The target is the addiction module toxin RelE from Gilliamella, or possibly one domain of it.

Target sequence: MKIFGKEKIIKFNKKHPEASRHLNSWVRKVELSTWNNPHDIKNNFNNSYDQLGDSKGVFNVKHNNYRVVVQVRYCNGMVLIDGVYTHSEYDKLRLK

The starting design is a helical minibinder of 92 residues: DEEELTEEIKEEMEEMAEMLKDLIKDYPGKYAKKLKNMYNELEKLRKKNKGSVIPIEEFLEEYDKLIKKMFKFFDEEEKEAKKKKKKKKKKQ

Predicted complex (target, then binder):
């Protein structure tokens, strides 16, 4: 998959240096992956991916410590990073 | 640092540019024109970053808008393809 919006990972890692190893590993795994549907993502990421809508989903990285919100285009092999959050930051977004 | 952030975004923009060029070859008329427009917007943005006084945050905001425009293009194309399939089934 081709990832767009990686500046959001870089900025998050500066605020949360402890996340850097886990989020950088996540990025590399996504770049090496090929997905045709949400089931491929769940299989490859072993229950760490939840589908939110037709093209939207969320990854849980380092168990539930970090959330990566994405849009996925299967026929084009593209992933857009919409945002990167701590667990508590993500919960605040869900309340809206 | 801002240098690391800029270098990463440069590489990502290069990948986007190559992808748009390849897609322009494969897509029919009106879709190819929309892809060419996005490619031109991307190249203008890359030039602003090289020789411009544009702040890094403003540059990243413009880039994010362009990425979202590209994703919206593919979403709209998919919806149109679904409409054509539905019309074809109704004629049968």
């Amino acid at each position: 998959m081709k990832i767009f919006g990686k500046e959001k990972i870089i900025k998050f890692n500066k605020k949360h240096p402890e996340a850097s190893r886990h989020l950088n590993s996540w990025v590399r795994k996504v770049e090496l992956s090929t997905w045709n549907n949400p089931h491929d993502i769940k299989n490859n990421f072993n229950n760490s991916y939840d589908q939110l809508g037709d093209s939207k989903g969320v990854f849980n990285v380092k168990h539930n410590n970090y959330r990566v919100v994405v849009q996925v285009r299967y026929c084009n092999g593209m992933v857009l990073i919409d945002g990167v959050y701590t667990h508590s930051e993500y919960d605040k977004l869900r309340l809206k | 640092d801002e240098e690391e952030l800029t270098e990463e975004i440069k590489e990502e923009m290069e990948e986007m540019a190559e992808m748009l060029k390849d897609l322009i070859k494969d897509y029919p008329g009106k879709y190819a024109k929309k892809l060419k427009n996005m490619y031109n917007e991307l190249e203008k943005l890359r030039k602003k970053n090289k020789g411009s006084v544009i702040p890094i945050e403003e540059f990243l905001e413009e880039y994010d808008k362009l990425i979202k425009k590209m994703f919206k293009f593919f979403d709209e194309e998919e919806k149109e393809a679904k409409k054509k399939k539905k019309k074809k089934k109704k004629k049968q």

The target's site has a hydrophobic patch on its strands, formed by F4, M78 and L80 and bordered by K2, Q71, R73 and D82. Beside it, a target helix displays I10 among the charged K6, E7, K8, K11 and K14. The binder meets this surface mainly with helices 1 and 3.

All structures and effects on binding here are computed predictions, not measurements. Each step mutates the parent sequence, meaning the best binder so far.

## Step 1: F71V and E78L

On binder helix 3, F71 covers the target's hydrophobic patch, and E78 pairs with target R73. What consequence do F71V and E78L have for binding?

Prediction: Essentially none, so the parent sequence stays.

The binder shifts. V71 touches target L80 and makes a backbone hydrogen bond with Q71, while L78 meets target D54. The new arrangement may compensate for the lost ring and salt bridge.

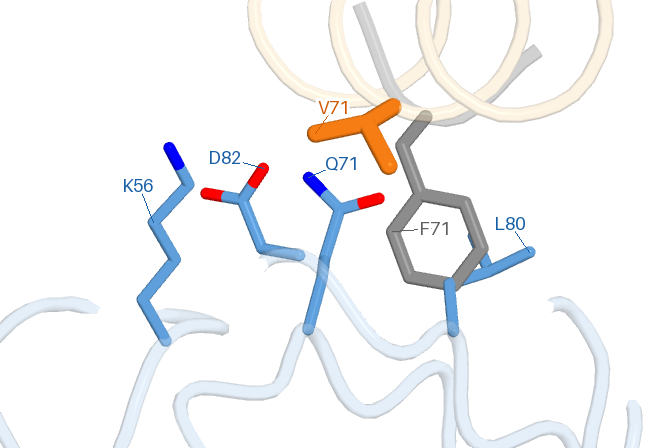
F71V near target Q71 and L80, with the old binder laid onto the new pose (old side chain gray, new orange, target residues blue). Only one of the repeated predictions is pictured each time, with dashes for its possible hydrogen bonds; the discussion ignores those that don't recur across predictions.

## Step 2: M16V and D64W

M16 on binder helix 1 rests against target F4. D64 on helix 3 pairs with target K8, close to the like-charged E7. Is the M16V/D64W variant an upgrade or a downgrade?

Prediction: A downgrade, and it is dropped.

V16 still touches target F4, and W64 spreads over target K8, L80, I81 and D82. The added bulk may not repay the lost salt bridge, though the shorter valine could also matter.

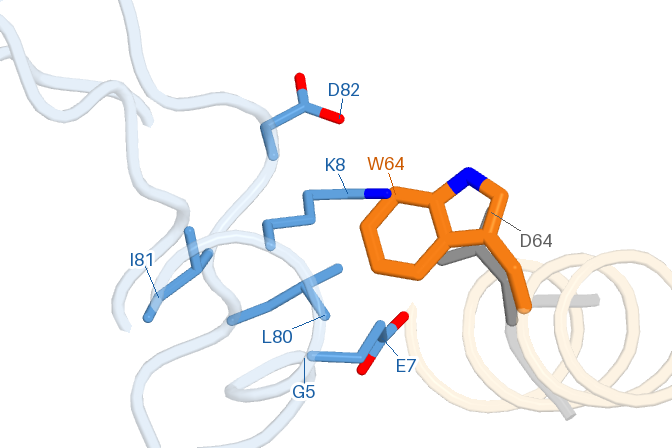
D64W with target E7, K8, L80 and D82.

## Step 3: E12A and Y27H

Binder E12, on helix 1, touches target F4 and hydrogen-bonds to the backbone of G5 and K6, near E7. Binder loop residue Y27 grazes target N76. Which tag fits E12A/Y27H: better, worse or tie?

Prediction: Tie, leaving the parent sequence in place.

A12 only brushes target F4, and H27 has no lasting contact. Relief of repulsion from target E7 may offset the missing hydrogen bonds.

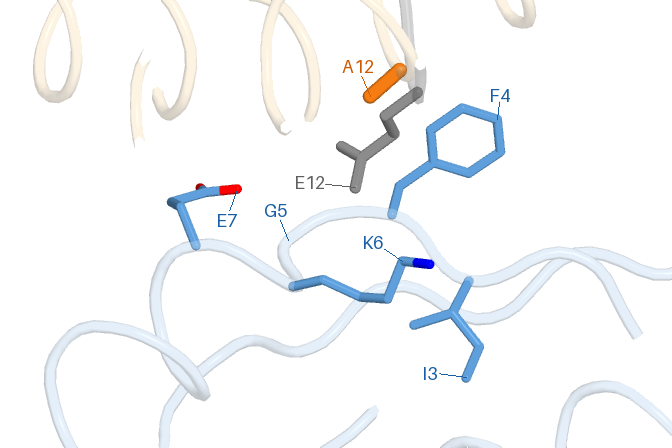
E12A with target F4, G5, K6 and E7.

## Step 4: E8Q and M19I

On binder helix 1, E8 lies against target K6 and I10, forming a salt bridge with the lysine, and M19 touches target M78. Is binding enhanced by E8Q/M19I?

Prediction: Yes, enhanced. Both mutations enter the parent sequence.

Q8 keeps both neighbors without the salt bridge, while I19 reaches target F4 as well as M78. Fuller coverage of the hydrophobic patch is a plausible reason, but neither mutation is tested alone.

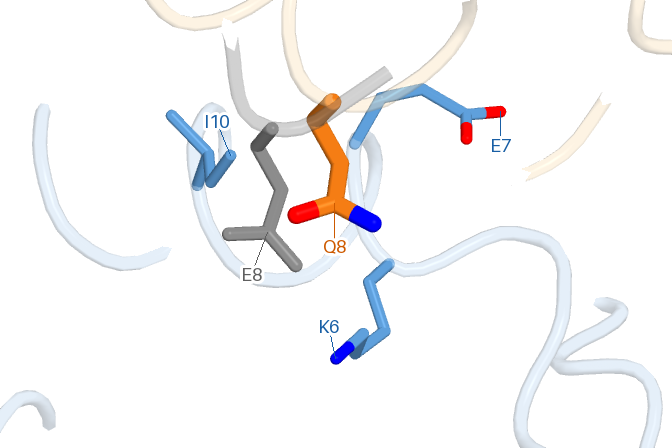
E8Q with target K6, E7 and I10.

## Step 5: E4L, E12D and D64E

Binder E4, early in helix 1, touches target I10 and pairs with K14. Binder E12 bonds to the target backbone, and D64 pairs with target K8. What do E4L, E12D and D64E do to binding?

Prediction: Binding becomes much weaker, and the variant is discarded.

E64 retains its salt bridge, but L4 keeps only target I10, and the shorter D12 loses the backbone bonds while staying near target E7. Keeping that repulsion while giving up polar attractions probably hurts.

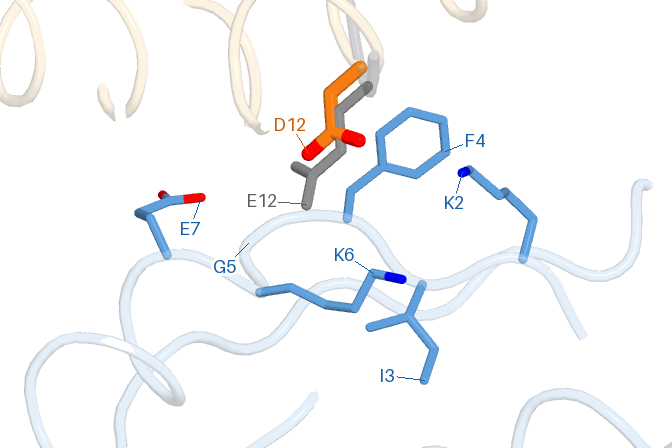
E12D with target F4, G5, K6 and E7.

## Step 6: E12F and D64N

Binder E12 and D64 both sit near the acidic target E7, while holding the target's backbone and K8 respectively. Is E12F/D64N an upgrade or a downgrade?

Prediction: A downgrade, so both acids stay.

F12 lies against target K6, E7 and I10, and N64 hydrogen-bonds to target E7 and K8. Binder E4 and L5 lose contacts, suggesting that the ring may unsettle helix 1. The lost salt bridge could contribute too.

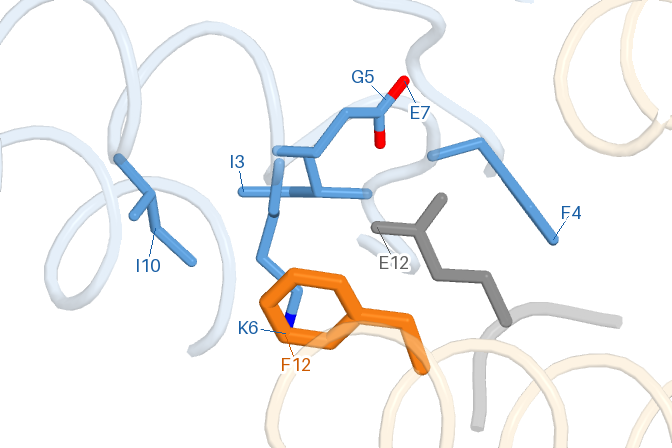
E12F with target K6, E7 and I10.

## Step 7: E4K, Q8S and K79D

Binder E4 pairs with target K14, Q8 rests on target K6 and I10, and K79 on helix 3 pairs with target D54. Would you tag E4K/Q8S/K79D better, worse or tie?

Prediction: Worse, and nothing is kept.

K4 and S8 merely skim the target helix, and D79 has no stable partner. Both charge reversals replace an attraction with a possible repulsion, and serine is probably too short to pack well.

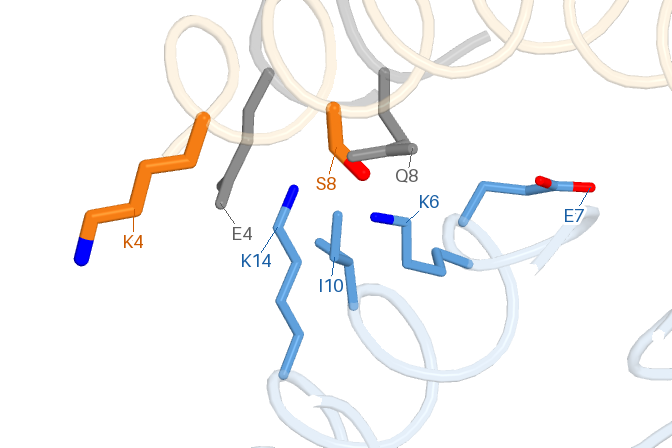
Q8S and E4K with target K6, I10 and K14.

## Step 8: E57Y and I67T

On binder helix 3, E57 forms a salt bridge with target K11, and I67 sits against target F4 and L80. Does E57Y/I67T enhance binding?

Prediction: No, it is essentially unaltered, and the parent sequence stands.

Y57 makes no persistent contact, and T67 keeps only target L80. New contacts from binder M16 to target M78 and binder E77 to target R73 may balance these losses.

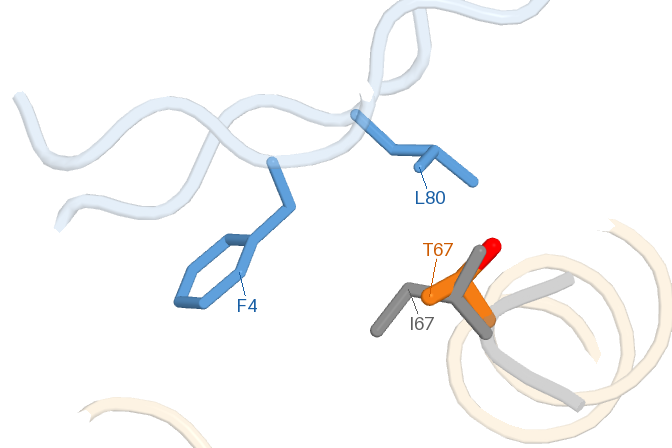
I67T with target F4 and L80.

## Step 9: L60W and F71W

On binder helix 3, L60 touches target K11, and F71 covers target F4, M78, V79 and L80. What consequence does L60W/F71W have for binding?

Prediction: Binding becomes weaker, so neither is adopted.

W60 adds target E7, while W71 gains target Q71, V72 and R73 but leaves F4. The binder's N-terminal end loses contacts, so the larger rings may disturb how it sits.

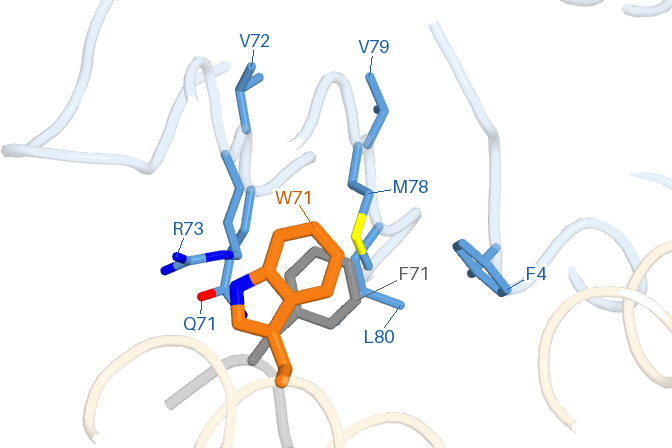
F71W with target F4, Q71, R73, M78 and L80.

## Step 10: F71V and F74Y

Binder F71 lies on the hydrophobic patch, and F74, a turn along, touches target R73 and M78. Is F71V/F74Y an upgrade or a downgrade?

Prediction: Neither; a sideways move that is not carried forward.

The binder again repositions. V71 contacts target Q71, L80 and D82, while Y74 adds target L80. Both variants containing V71 move, which suggests that the ring at this position helps set the pose.

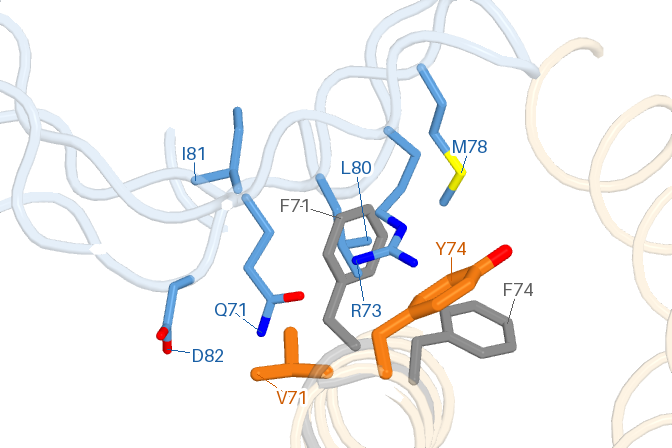
F71V and F74Y near target R73, M78, L80 and D82, with the old binder laid onto the new pose.

## Step 11: E4N and K68L

Binder E4 engages target I10 and K14. K68 on helix 3 touches target D82, near the like-charged K8. Does E4N/K68L come out better, worse or tied?

Prediction: Far worse, and it is set aside.

N4 loses its hold on the target, and L68 scarcely reaches target Q71 and L80. Each mutation removes a charge from beside an opposite one, which may explain the drop, though their shares cannot be separated.

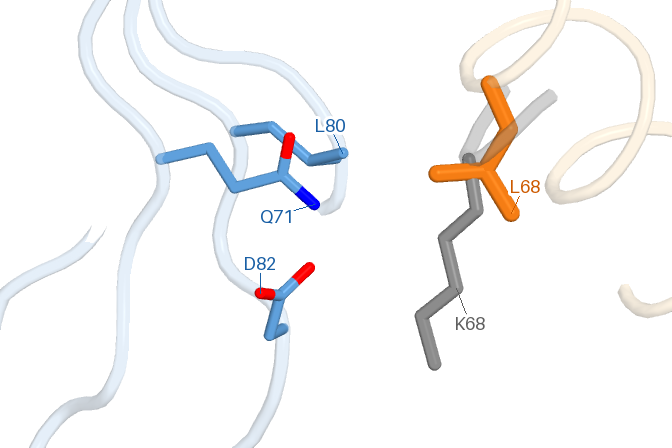
K68L with target Q71, L80 and D82.

## Step 12: E15Y and E78M

E15 on binder helix 1 lies against target K2 and F4, while binder E78 now touches target C75. Is binding enhanced by E15Y/E78M?

Prediction: No, essentially unaltered, so the parent sequence remains.

Y15 keeps the same partners, and M78 just grazes target R73. Neither position seems to depend on its negative charge.

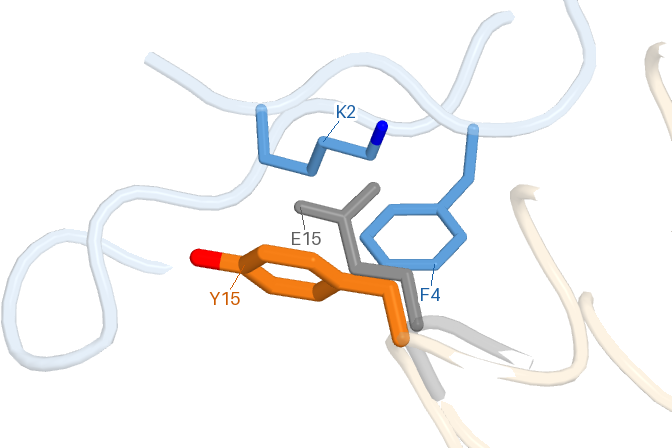
E15Y with target K2 and F4.

## Step 13: Q8L, E12D and K79F

Binder Q8 touches target K6 and I10, E12 bonds to the target backbone, and K79 pairs with target D54. How do Q8L, E12D and K79F affect binding?

Prediction: Binding becomes weaker, and all three are dropped.

L8 trades target I10 for E7, and F79 finds no steady partner. D12 gains a salt bridge to target K2, but again sits near E7 without the backbone bonds. The new pairing apparently cannot cover the combined losses.

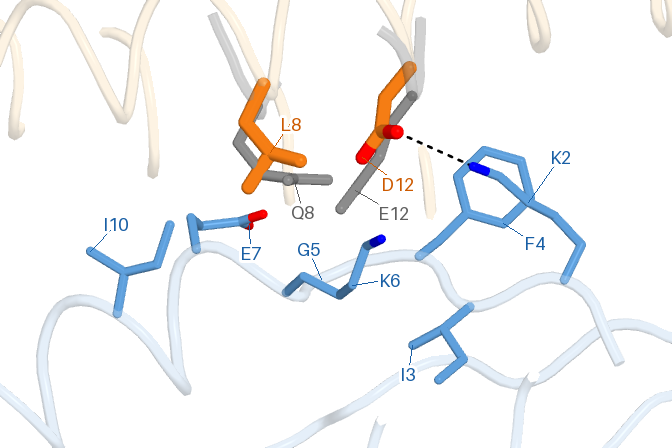
E12D and Q8L with target K2, F4, K6, E7 and I10.

## Step 14: E4Y, Q8W and M16L

Along binder helix 1, E4 meets target I10 and K14, Q8 meets target K6 and I10, and M16 meets target F4. Is E4Y/Q8W/M16L an upgrade or a downgrade?

Prediction: A downgrade, leaving the parent sequence unchanged.

All three keep their packing partners, but Y4 cannot form the salt bridge to target K14, and binder D1 loses its backbone hydrogen bond to that lysine. Releasing K14 is a likely cost.

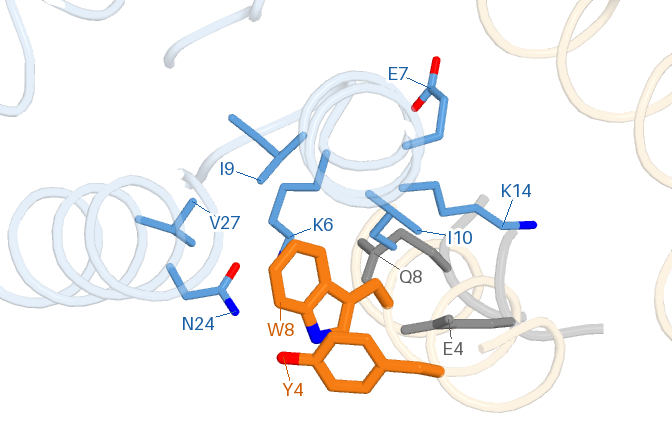
Q8W and E4Y with target K6, I10 and K14.

## Step 15: Q8M, E15V and I67S

Binder Q8 rests on target K6 and I10, E15 on target K2 and F4, and I67 on target F4 and L80. Which tag suits Q8M/E15V/I67S: better, worse or tie?

Prediction: Worse, so none is retained.

M8 and V15 keep their neighbors, but S67 hardly reaches target L80, and binder I19 loses target M78. A small polar serine may leave the hydrophobic patch poorly covered.

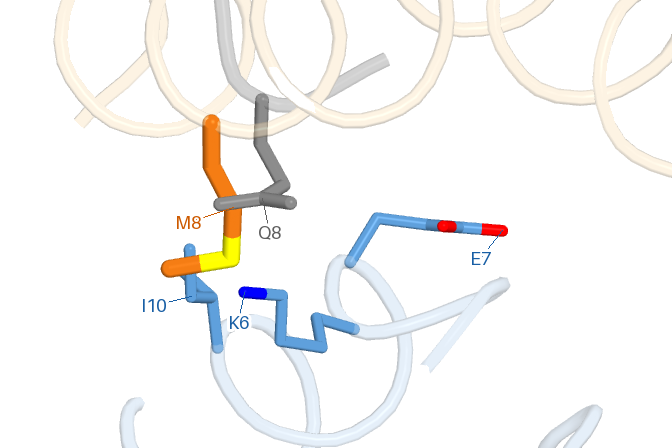
Q8M with target K6, E7 and I10.

## Step 16: L5E, I9V and M16L

On binder helix 1, L5 touches target E7, I10 and K11, I9 touches target E7, and M16 touches target F4. Does L5E/I9V/M16L enhance binding?

Prediction: Yes, enhanced. All three join the parent sequence.

E5 still lies against target E7 and I10 and adds a salt bridge to K14, while V9 and L16 keep their partners. Elsewhere, binder Y27 and E77 engage target R73, and D75 hydrogen-bonds to target S55. The extra polar pairings plausibly help, though no single mutation can take the credit.

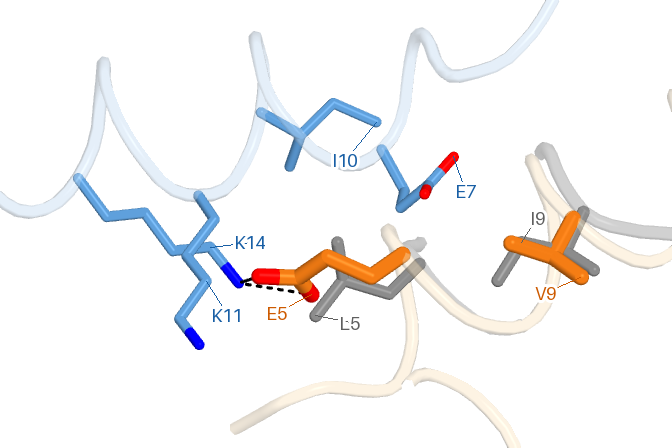
L5E and I9V with target E7, I10, K11 and K14.

## The resulting design

The best design overall comes from step 16 and carries L5E, E8Q, I9V, M16L and M19I. It is predicted to bind far better than the starting design, with a confidently modelled interface.

Final sequence: DEEEETEQVKEEMEELAEILKDLIKDYPGKYAKKLKNMYNELEKLRKKNKGSVIPIEEFLEEYDKLIKKMFKFFDEEEKEAKKKKKKKKKKQ

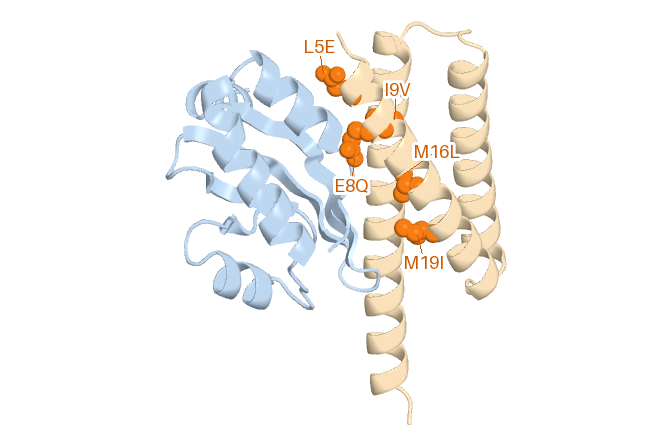
The final complex, with the target pale blue, the binder pale orange and side chains that differ from the start as orange spheres.

## What this target wants

The predictions favor hydrophobic cover for target F4, M78 and L80, supplied by binder L16, I19, I67, F71 and F74. Variants with threonine at 67 or valine at 71 hold level, whereas those with serine at 67 or tryptophan at 71 fall behind.

Around that core, they favor complementary charges: binder E4 and E5 for target K14, D64 for target K8, K68 for target D82, E77 for target R73, and K79 for target D54. Glutamine suits binder position 8, and glutamate at 12 reaches the target backbone, although a variant with alanine there ties.

Because mutations always come in groups, lessons about single positions remain inferences. With that caution, the predictions argue against replacing binder E4, D64, K68 or K79, shortening E12 to aspartate, or adding tryptophan simply to touch more of the target.